The target was a bacterial tetratricopeptide repeat protein.

Target sequence: MNLETFKASIAADTPPAATSCALQALWYDAKGQWDKAHELAQQEPDPIGAWVHAYLHRVEGDENNAGYWYKRADKPHSKAELSAEWDEISSALLAGD

Starting antibody Fv, numbered sequentially along each chain: VH: EVQLLESGGRLVQPGGSLTLSCAASGFSISRYNMSWLRQAPGKGLEWVSGILRLFGIPYYAASVKGRFTISRDNSKNTLYLQMNSLTADDTAVYYCAKGAPGSISDRYLSYWGQGTLVTVSS VL: DIQMTQSPSTLSASVGDRVNITCRASQSIENYLAWYQQKPGKAPKFLMYKASNLVTGVPSRFSGSGSGTEFTLTISSLQPDDFATYYCQHGYTNPLTFGQGTKVEIK

This is the structural model for those sequences.
Amino acid sequence: MNLETFKASIAADTPPAATSCALQALWYDAKGQWDKAHELAQQEPDPIGAWVHAYLHRVEGDENNAGYWYKRADKPHSKAELSAEWDEISSALLAGD
Amino acid sequence: EVQLLESGGRLVQPGGSLTLSCAASGFSISRYNMSWLRQAPGKGLEWVSGILRLFGIPYYAASVKGRFTISRDNSKNTLYLQMNSLTADDTAVYYCAKGAPGSISDRYLSYWGQGTLVTVSS
Amino acid sequence: DIQMTQSPSTLSASVGDRVNITCRASQSIENYLAWYQQKPGKAPKFLMYKASNLVTGVPSRFSGSGSGTEFTLTISSLQPDDFATYYCQHGYTNPLTFGQGTKVEIK
Repeated sequence: MNLETFKASIAADTPPAATSCALQALWYDAKGQWDKAHELAQQEPDPIGAWVHAYLHRVEGDENNAGYWYKRADKPHSKAELSAEWDEISSALLAGD
Repeated sequence: EVQLLESGGRLVQPGGSLTLSCAASGFSISRYNMSWLRQAPGKGLEWVSGILRLFGIPYYAASVKGRFTISRDNSKNTLYLQMNSLTADDTAVYYCAKGAPGSISDRYLSYWGQGTLVTVSS
Repeated sequence: DIQMTQSPSTLSASVGDRVNITCRASQSIENYLAWYQQKPGKAPKFLMYKASNLVTGVPSRFSGSGSGTEFTLTISSLQPDDFATYYCQHGYTNPLTFGQGTKVEIK
């Protein structure tokens, strides 16, 4: 599945089959269900789980907590637009399949 | 410090068109789901349309789908509702509402403007 | 679409009374329920979220309970400021829908 197809799936009621907890977390965040996204990110092993966690804490505006999770993920603390970071993380996860 | 100011409500004839605006301040509309709601005189609340924060994906109540278009201009921090093919059933006070923060849930409506009246009458 | 049904439609009570407002969903919404308060001529005010969580600044006499399909808003000791119409709203799926409202009147 490529990024365009993954983005298009946000219009559906459920995430695409055979997607990781990390991809599903990003899907639910885009659907406006942050609590569900956070739950799924907690199920994903580090460092990927930490990277999604960091992004989700940026979404809620908790930059200090986001910084902790970026360090755990071995990623720089992103200052990109939230949609651009969503694209970056999703692309990386889709390519690593 | 959060403010939502709706404008553009007026008297229109059946079949007419109207655009509502909602100027936001104290927050960026790109960070929250935004909604339009309405309340007919002496009636309850009805959700009309929303726009998802991340990619601006619009969604609509069945009663307005195909006639109404929600949009936003992030550079002006403004939400819009284009209303076409208006009928008497569309007469209401229209509210702009900001979604709640993600940690609460984006599907709750944490702040509402004071509303703008649309009247559809001959 | 998920239908939200409130009862009663109108409730008359005295200052100091305990009042309960119920909200029923046509299918399970887990705990994704919000309550709003609206006074005449004013916009609705966000009161509670996730069925039982009080919005900051809302008086502690307000409480909420329930999950699944049945929910209750309780005012433990009604005050003059609580005269208003109350709406429940599910946040479970699109479209968002509201109950018909419960008008609380002081005797």

All structures and binding effects described here came from computation rather than experiment.

## Trial 1: VH 31, 33 and 102

The first trial combined VH R31T, N33S and G102D. R31, in CDR-H1, hydrogen-bonded to the backbone of target R58 and V59. N33 grazed target G32, and G102, in CDR-H3, grazed target W34 and D35.

The variant scored far below its parent, the starting design, and had no reliable pose. Threonine probably lacked arginine's reach, and aspartate may have been repelled by target D35, but the effects could not be separated.

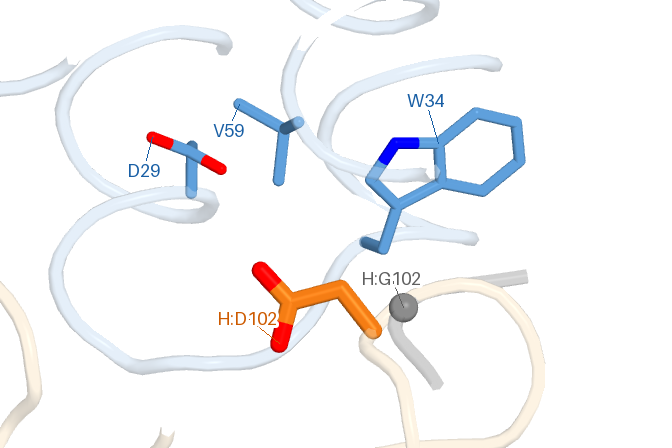
VH G102D near target D29, W34 and V59, with the old side chain in gray, the new one in orange and target residues in blue. These views use one predicted model apiece and draw its polar contacts as dashes; only those that persist from model to model count as bonds in the text.

## Trial 2: VH 103, 104 and 106

VH S103T, I104T and D106R all fell in CDR-H3. S103 lay against target W34 and hydrogen-bonded to target E60, I104 brushed target D35, and D106 rested on target G32.

The modelled interaction got much weaker, so the parent stayed. No dependable pose emerged. Reversing the charge at VH 106 was the most drastic change, though not necessarily the cause.

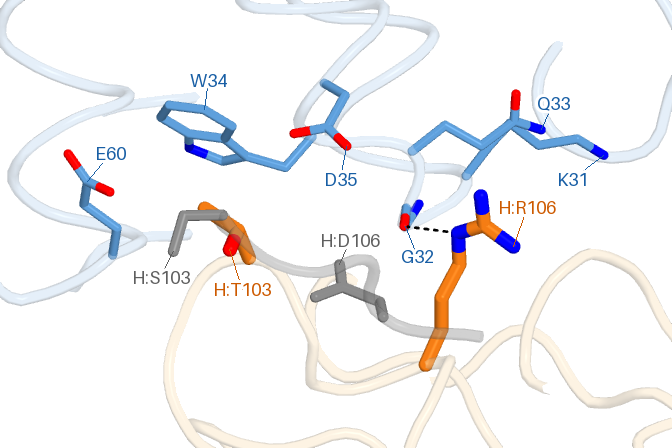
VH D106R and S103T beside target K31 through D35 and E60.

## Trial 3: VH 55, 105 and 106

Next came VH F55S, S105N and D106Y. The F55 ring, in CDR-H2, sat against target K7, I10, S83 and W86, while S105 skimmed target G32 and D106 leaned on it.

Together these were predicted to impair binding severely and were dropped. The variant could not be placed with confidence. Serine would have left a largely nonpolar patch uncovered, although the CDR-H3 substitutions may also have contributed.

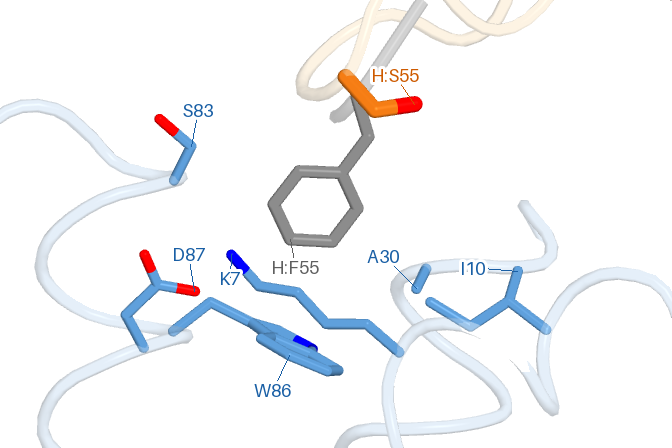
VH F55S, laid onto the parent's pose, with target K7, I10, A30, S83, W86 and D87.

## Trial 4: VH 52, 53 and 55

VH L52V, R53Y and F55H altered CDR-H2. L52 contacted target K31, R53 formed a salt bridge and a backbone hydrogen bond with target D29, and F55 covered the patch around target I10 and W86.

This set scored well below the parent and was discarded. Its pose was uncertain. A shorter aliphatic side chain, a lost positive charge and a more polar ring could each have loosened the loop's hold.

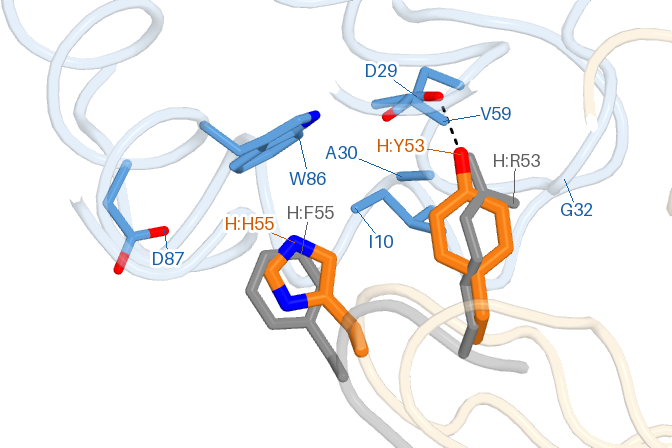
VH F55H and R53Y among target I10, D29, A30, V59, W86 and D87.

## Trial 5: VH 107

VH R107Q replaced a CDR-H3 arginine that lay along target Q33 and hydrogen-bonded to it.

The modelled interaction got stronger, and this variant became the parent. Q107 still rested on target Q33, without the hydrogen bond. VH D106 now contacted target Q33 and bonded to the backbone of target W34, while VH N33 bonded to the backbone of target G32. The gain probably came from these neighbours settling against the target's loop.

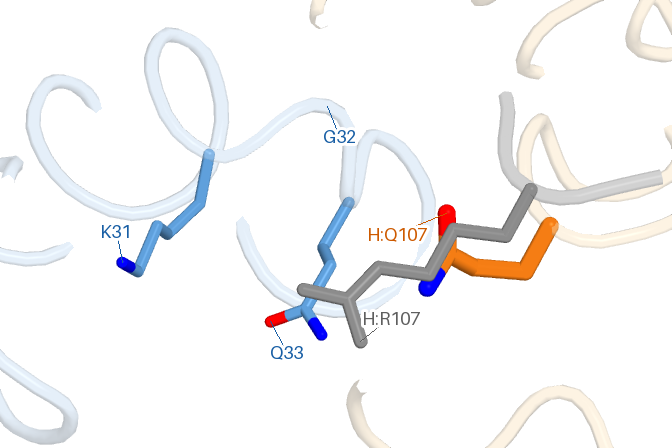
VH R107Q next to target K31, G32 and Q33.

## Trial 6: VH 57

VH I57L swapped isomers at a CDR-H2 position that touched target I10.

It scored below the parent and was not kept. Leucine still reached target I10, but VH D106 lost its packing against target Q33 and W34, and VL Y32 lost a hydrogen bond to target E39. The different branching may have shifted the whole Fv, since the local contact did not explain the result.

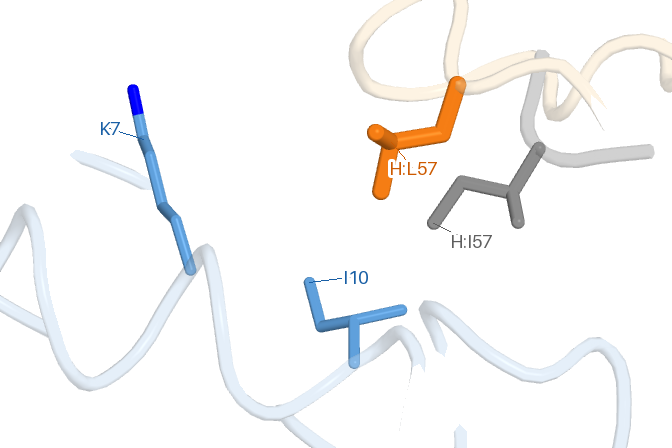
VH I57L with target K7 and I10.

## Trial 7: VH 102

VH G102R put a long, charged side chain where glycine had only brushed target W34 and D35.

Predicted binding fell sharply, leaving the parent in place. No credible pose was obtained. With aspartate also present in a poor variant, lack of room or a need for glycine's flexibility seemed likelier than a charge effect.

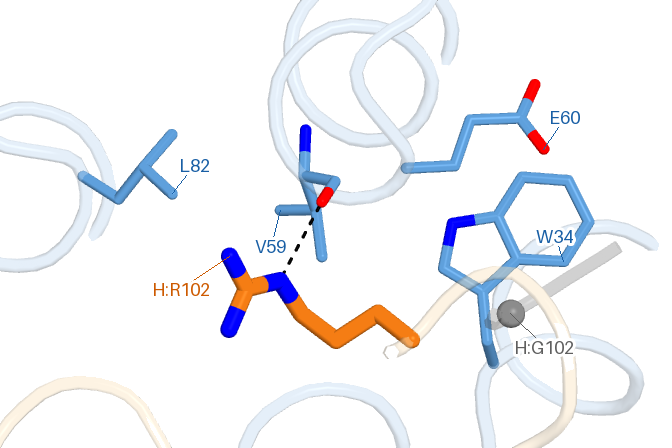
VH G102R near target W34, V59, E60 and L82.

## Trial 8: VH 58, 103 and 107

This trial joined VH P58A, S103A and Q107N. P58 had no persistent target contact, S103 hydrogen-bonded to target E60, and Q107 lay on target Q33.

The combination scored far below the parent and was set aside. A58 remained out of contact, A103 touched target W34 but could not bond to target E60, and N107 bonded to the backbone of target K31. VH N33 lost its bond to target G32, while VH L54 and F55 slipped off target L82 and A30, respectively. The damage seemed spread across the loops, with no single cause isolated.

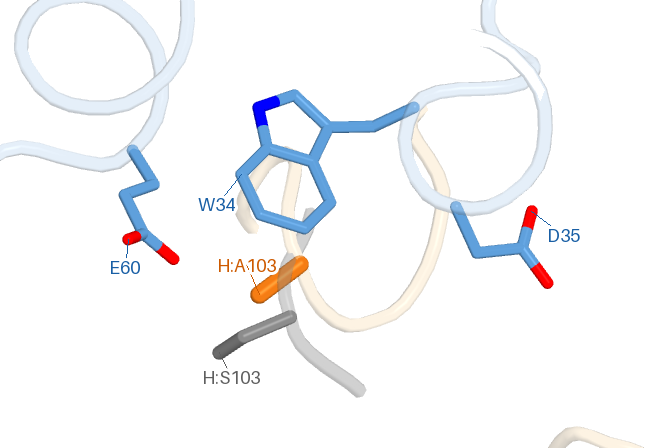
VH S103A with target W34, D35 and E60.

## Trial 9: VH 103

VH S103E changed only the serine that hydrogen-bonded to target E60.

The substitution was predicted to impair binding greatly, and the parent was retained. E103 sat close to target E60, and the VH N33, L54 and F55 contacts lost in trial 8 disappeared again. In this background, trading a hydrogen bond for neighbouring negative charges probably disturbed the fit.

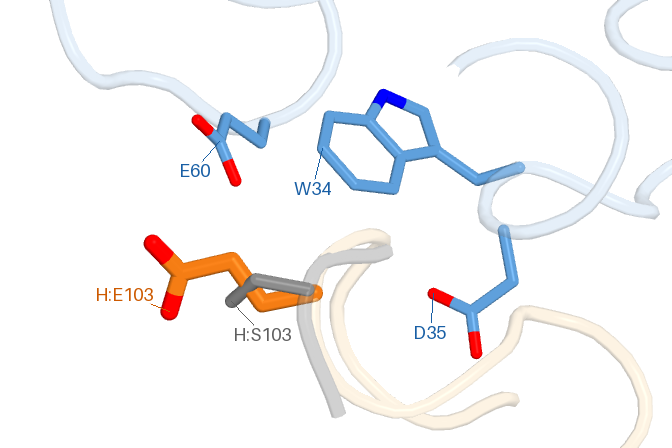
VH S103E beside target W34, D35 and E60.

## Trial 10: VH 102 and 105, VL 50

VH G102F and S105Y were paired with VL K50R. G102 skimmed target W34 and D35, S105 skimmed target D35, and K50, in CDR-L2, formed a salt bridge with that aspartate.

The modelled interaction got far weaker, and none of these was carried forward. The pose was unreliable. Arginine preserved the charge, so crowding by the aromatic rings was a plausible, though unisolated, cause.

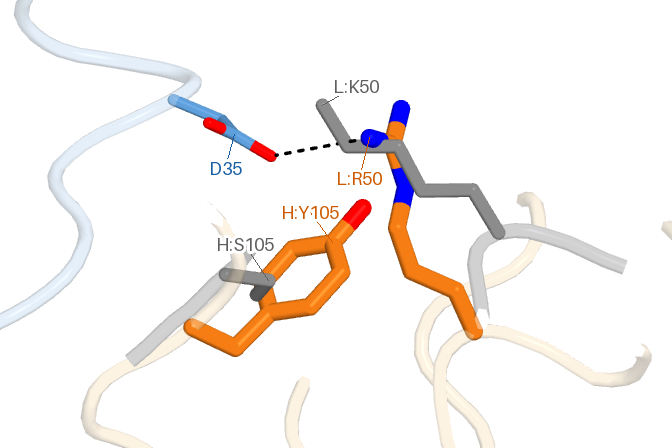
VL K50R and VH S105Y around target D35.

## Trial 11: VH 106

VH D106E lengthened an acidic side chain that contacted target G32, Q33 and W34 and hydrogen-bonded to the W34 backbone.

This was predicted to improve binding, and it joined Q107 in the new parent. E106 kept the backbone bond and the packing on target G32 and W34. Its contact with target Q33 went, as did the bond from VL Y32 to target E39. The contacts did not explain the gain, though the extra methylene may have let the carboxylate reach the backbone with less strain.

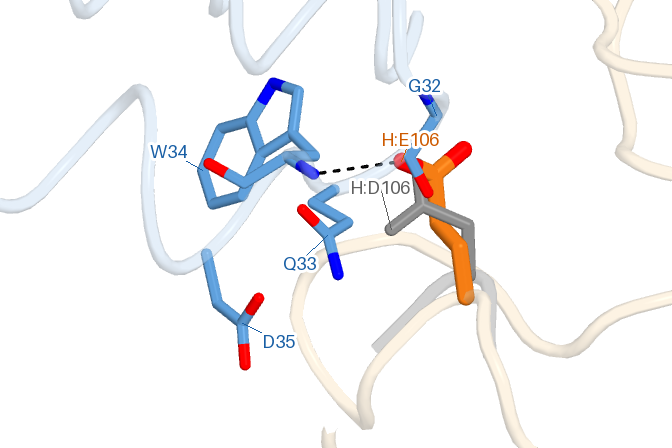
VH D106E against target G32, Q33, W34 and D35.

## Trial 12: VH 106

VH E106K reversed the charge of the residue lying on target G32 and bonding to the backbone of target W34.

Lysine scored far below glutamate, which was kept. No convincing pose remained. Target W34 sits at the start of a helix, where exposed backbone NH groups typically favor a carboxylate. That would also fit the poor variants carrying arginine or tyrosine at VH 106.

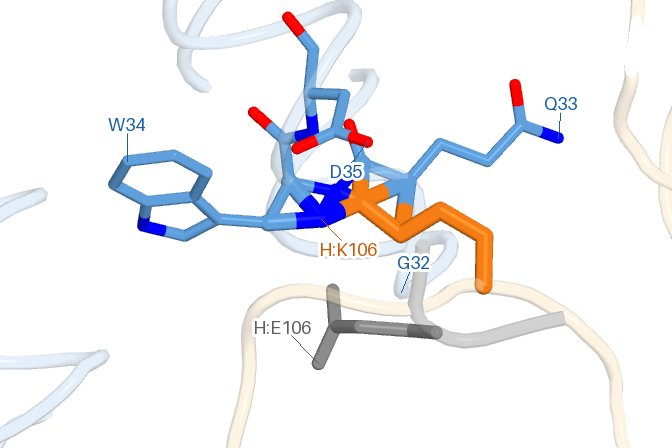
VH E106K with target G32, Q33, W34 and D35.

## Trial 13: VH 103 and 107, VL 95

VH S103E and Q107R were combined with VL P95V. In this parent, S103 only grazed target W34 and E60, and Q107 only grazed target G32 and Q33. P95, in CDR-L3, made no lasting contact.

The variant scored above the parent and replaced it. R107 regained its packing and hydrogen bond with target Q33, while E103 again sat near target E60. V95 stayed out of contact, but VL N94 gained a bond to the backbone of target K31, and VH N33 lost its bond to target G32.

Removing the proline may have freed CDR-L3, and with the serine's bond already gone, S103E may have cost less than in trial 9. No substitution could be credited alone, and the preferences at VH 103 and 107 appeared to depend on their surroundings.

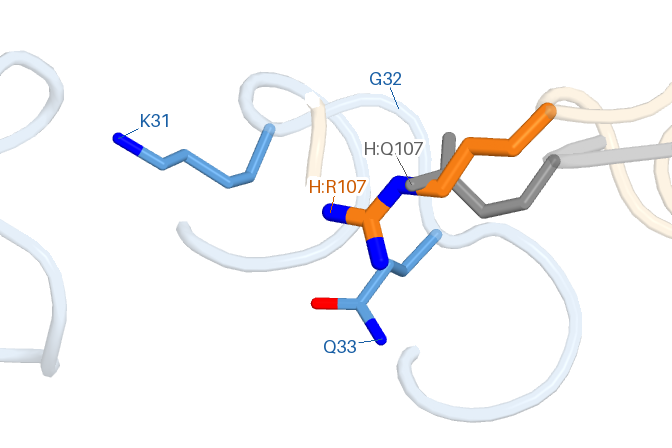
VH Q107R beside target K31, G32 and Q33.

## Trial 14: VH 55

VH F55G removed the ring that lay against target K7, I10, A30, S83 and W86.

The modelled interaction got much weaker, so phenylalanine stayed. Glycine made no steady contact, VH L54 lost target L82, and VH R107 lost its bond to target Q33. The ring probably both buried nonpolar surface and steadied the wider interface.

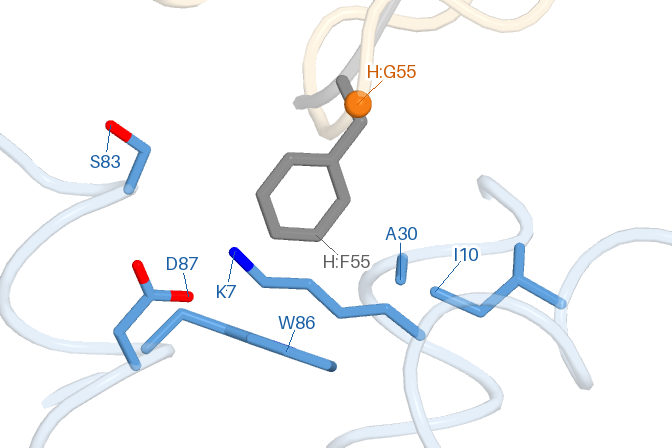
VH F55G at the patch formed by target K7, I10, A30, S83, W86 and D87.

## Trial 15: VH 55

VH F55R placed a long cation on the same patch, where the ring spanned target I10 and W86.

It scored below the parent and was dropped. Arginine lay on target W86, bonded to the backbone of target S83 and formed a salt bridge with target D87. However, it approached the like charge of target K7, and VH I57 lost target I10. The polar gains apparently did not repay the lost nonpolar packing.

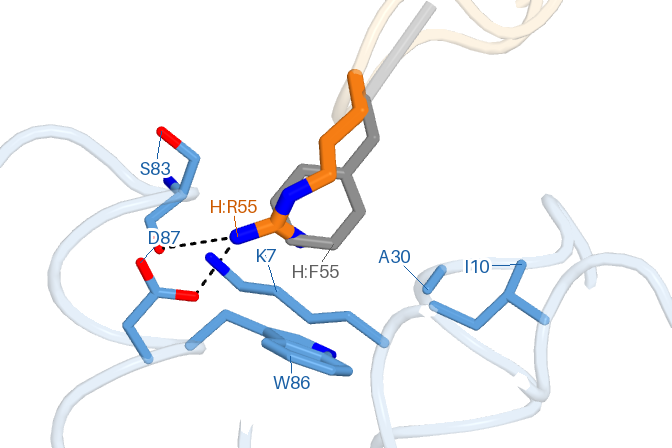
VH F55R among target K7, I10, A30, S83, W86 and D87.

## Trial 16: VH 53

VH R53H replaced the arginine that held target D29 through a salt bridge and a backbone hydrogen bond.

A large loss of binding was predicted, and the parent stood. Histidine only brushed target D29 and V59, and VH E106 now lay close to the negative charge of target D29. Arginine probably both gripped that aspartate and offset the nearby glutamate, which a shorter, mostly neutral ring could not do.

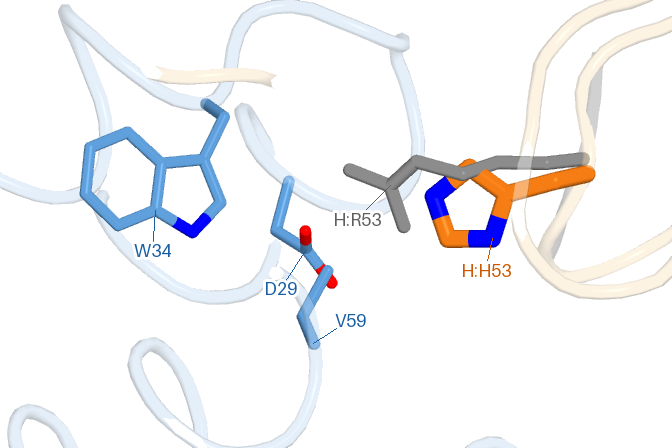
VH R53H near target D29, W34 and V59.

## Trial 17: VH 107

VH R107G removed the side chain that rested on and hydrogen-bonded to target Q33.

This variant scored far below the parent and was not adopted. Glycine merely grazed target G32. VL N94 gained a bond to target K31, but VH E106 lost its backbone bond to target W34 and VH L54 lost target L82. Since glutamine had served earlier, the position probably needed a long side chain bracing the loop more than a charge.

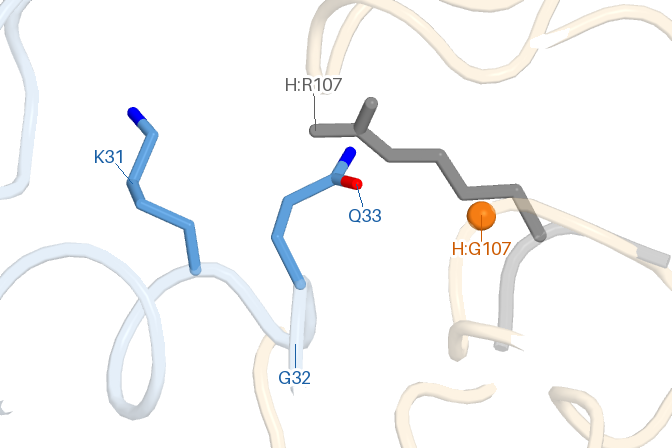
VH R107G with target K31, G32 and Q33.

## The final design

The best design came from trial 13: VH: EVQLLESGGRLVQPGGSLTLSCAASGFSISRYNMSWLRQAPGKGLEWVSGILRLFGIPYYAASVKGRFTISRDNSKNTLYLQMNSLTADDTAVYYCAKGAPGEISERYLSYWGQGTLVTVSS VL: DIQMTQSPSTLSASVGDRVNITCRASQSIENYLAWYQQKPGKAPKFLMYKASNLVTGVPSRFSGSGSGTEFTLTISSLQPDDFATYYCQHGYTNVLTFGQGTKVEIK

It carried VH S103E, VH D106E and VL P95V, with VH 107 back to arginine. It scored far above the starting design, and its interface was predicted with confidence.

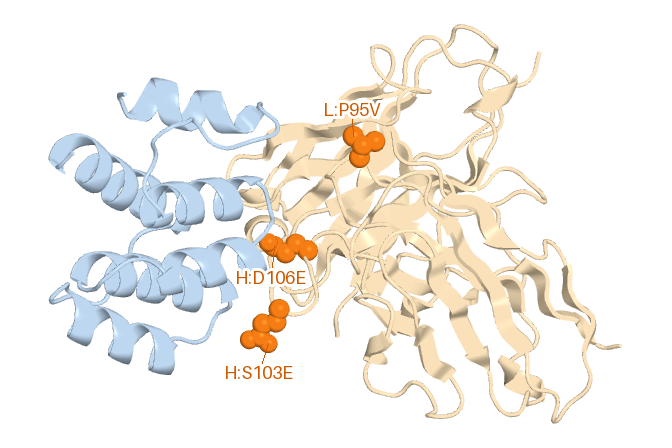
The final complex, with the target in pale blue, the binder in pale orange and side chains that differ from the start as orange spheres.

## What the target wanted

The predictions favored nonpolar CDR-H2 side chains on the helical patch of target I10, A30, L82, S83 and W86: phenylalanine at VH 55, flanked by L54 and I57. They also favored arginine at VH 53 for target D29, an acid at VH 106 (preferably glutamate) for the target W34 backbone, and a long polar side chain at VH 107 against target Q33.

Other contacts were retained but never tested alone: VH R31 with the backbone of target R58 and V59, VL K50 with target D35, and VH L52, VH Y59 and VL N94 around target K31.

The models argued against replacing glycine at VH 102, shortening VH 53, stripping the side chain from VH 107, putting a positive charge at VH 106, or making VH 55 small or charged. Glutamate at VH 103, beside target E60, was tolerated only in the company of other substitutions.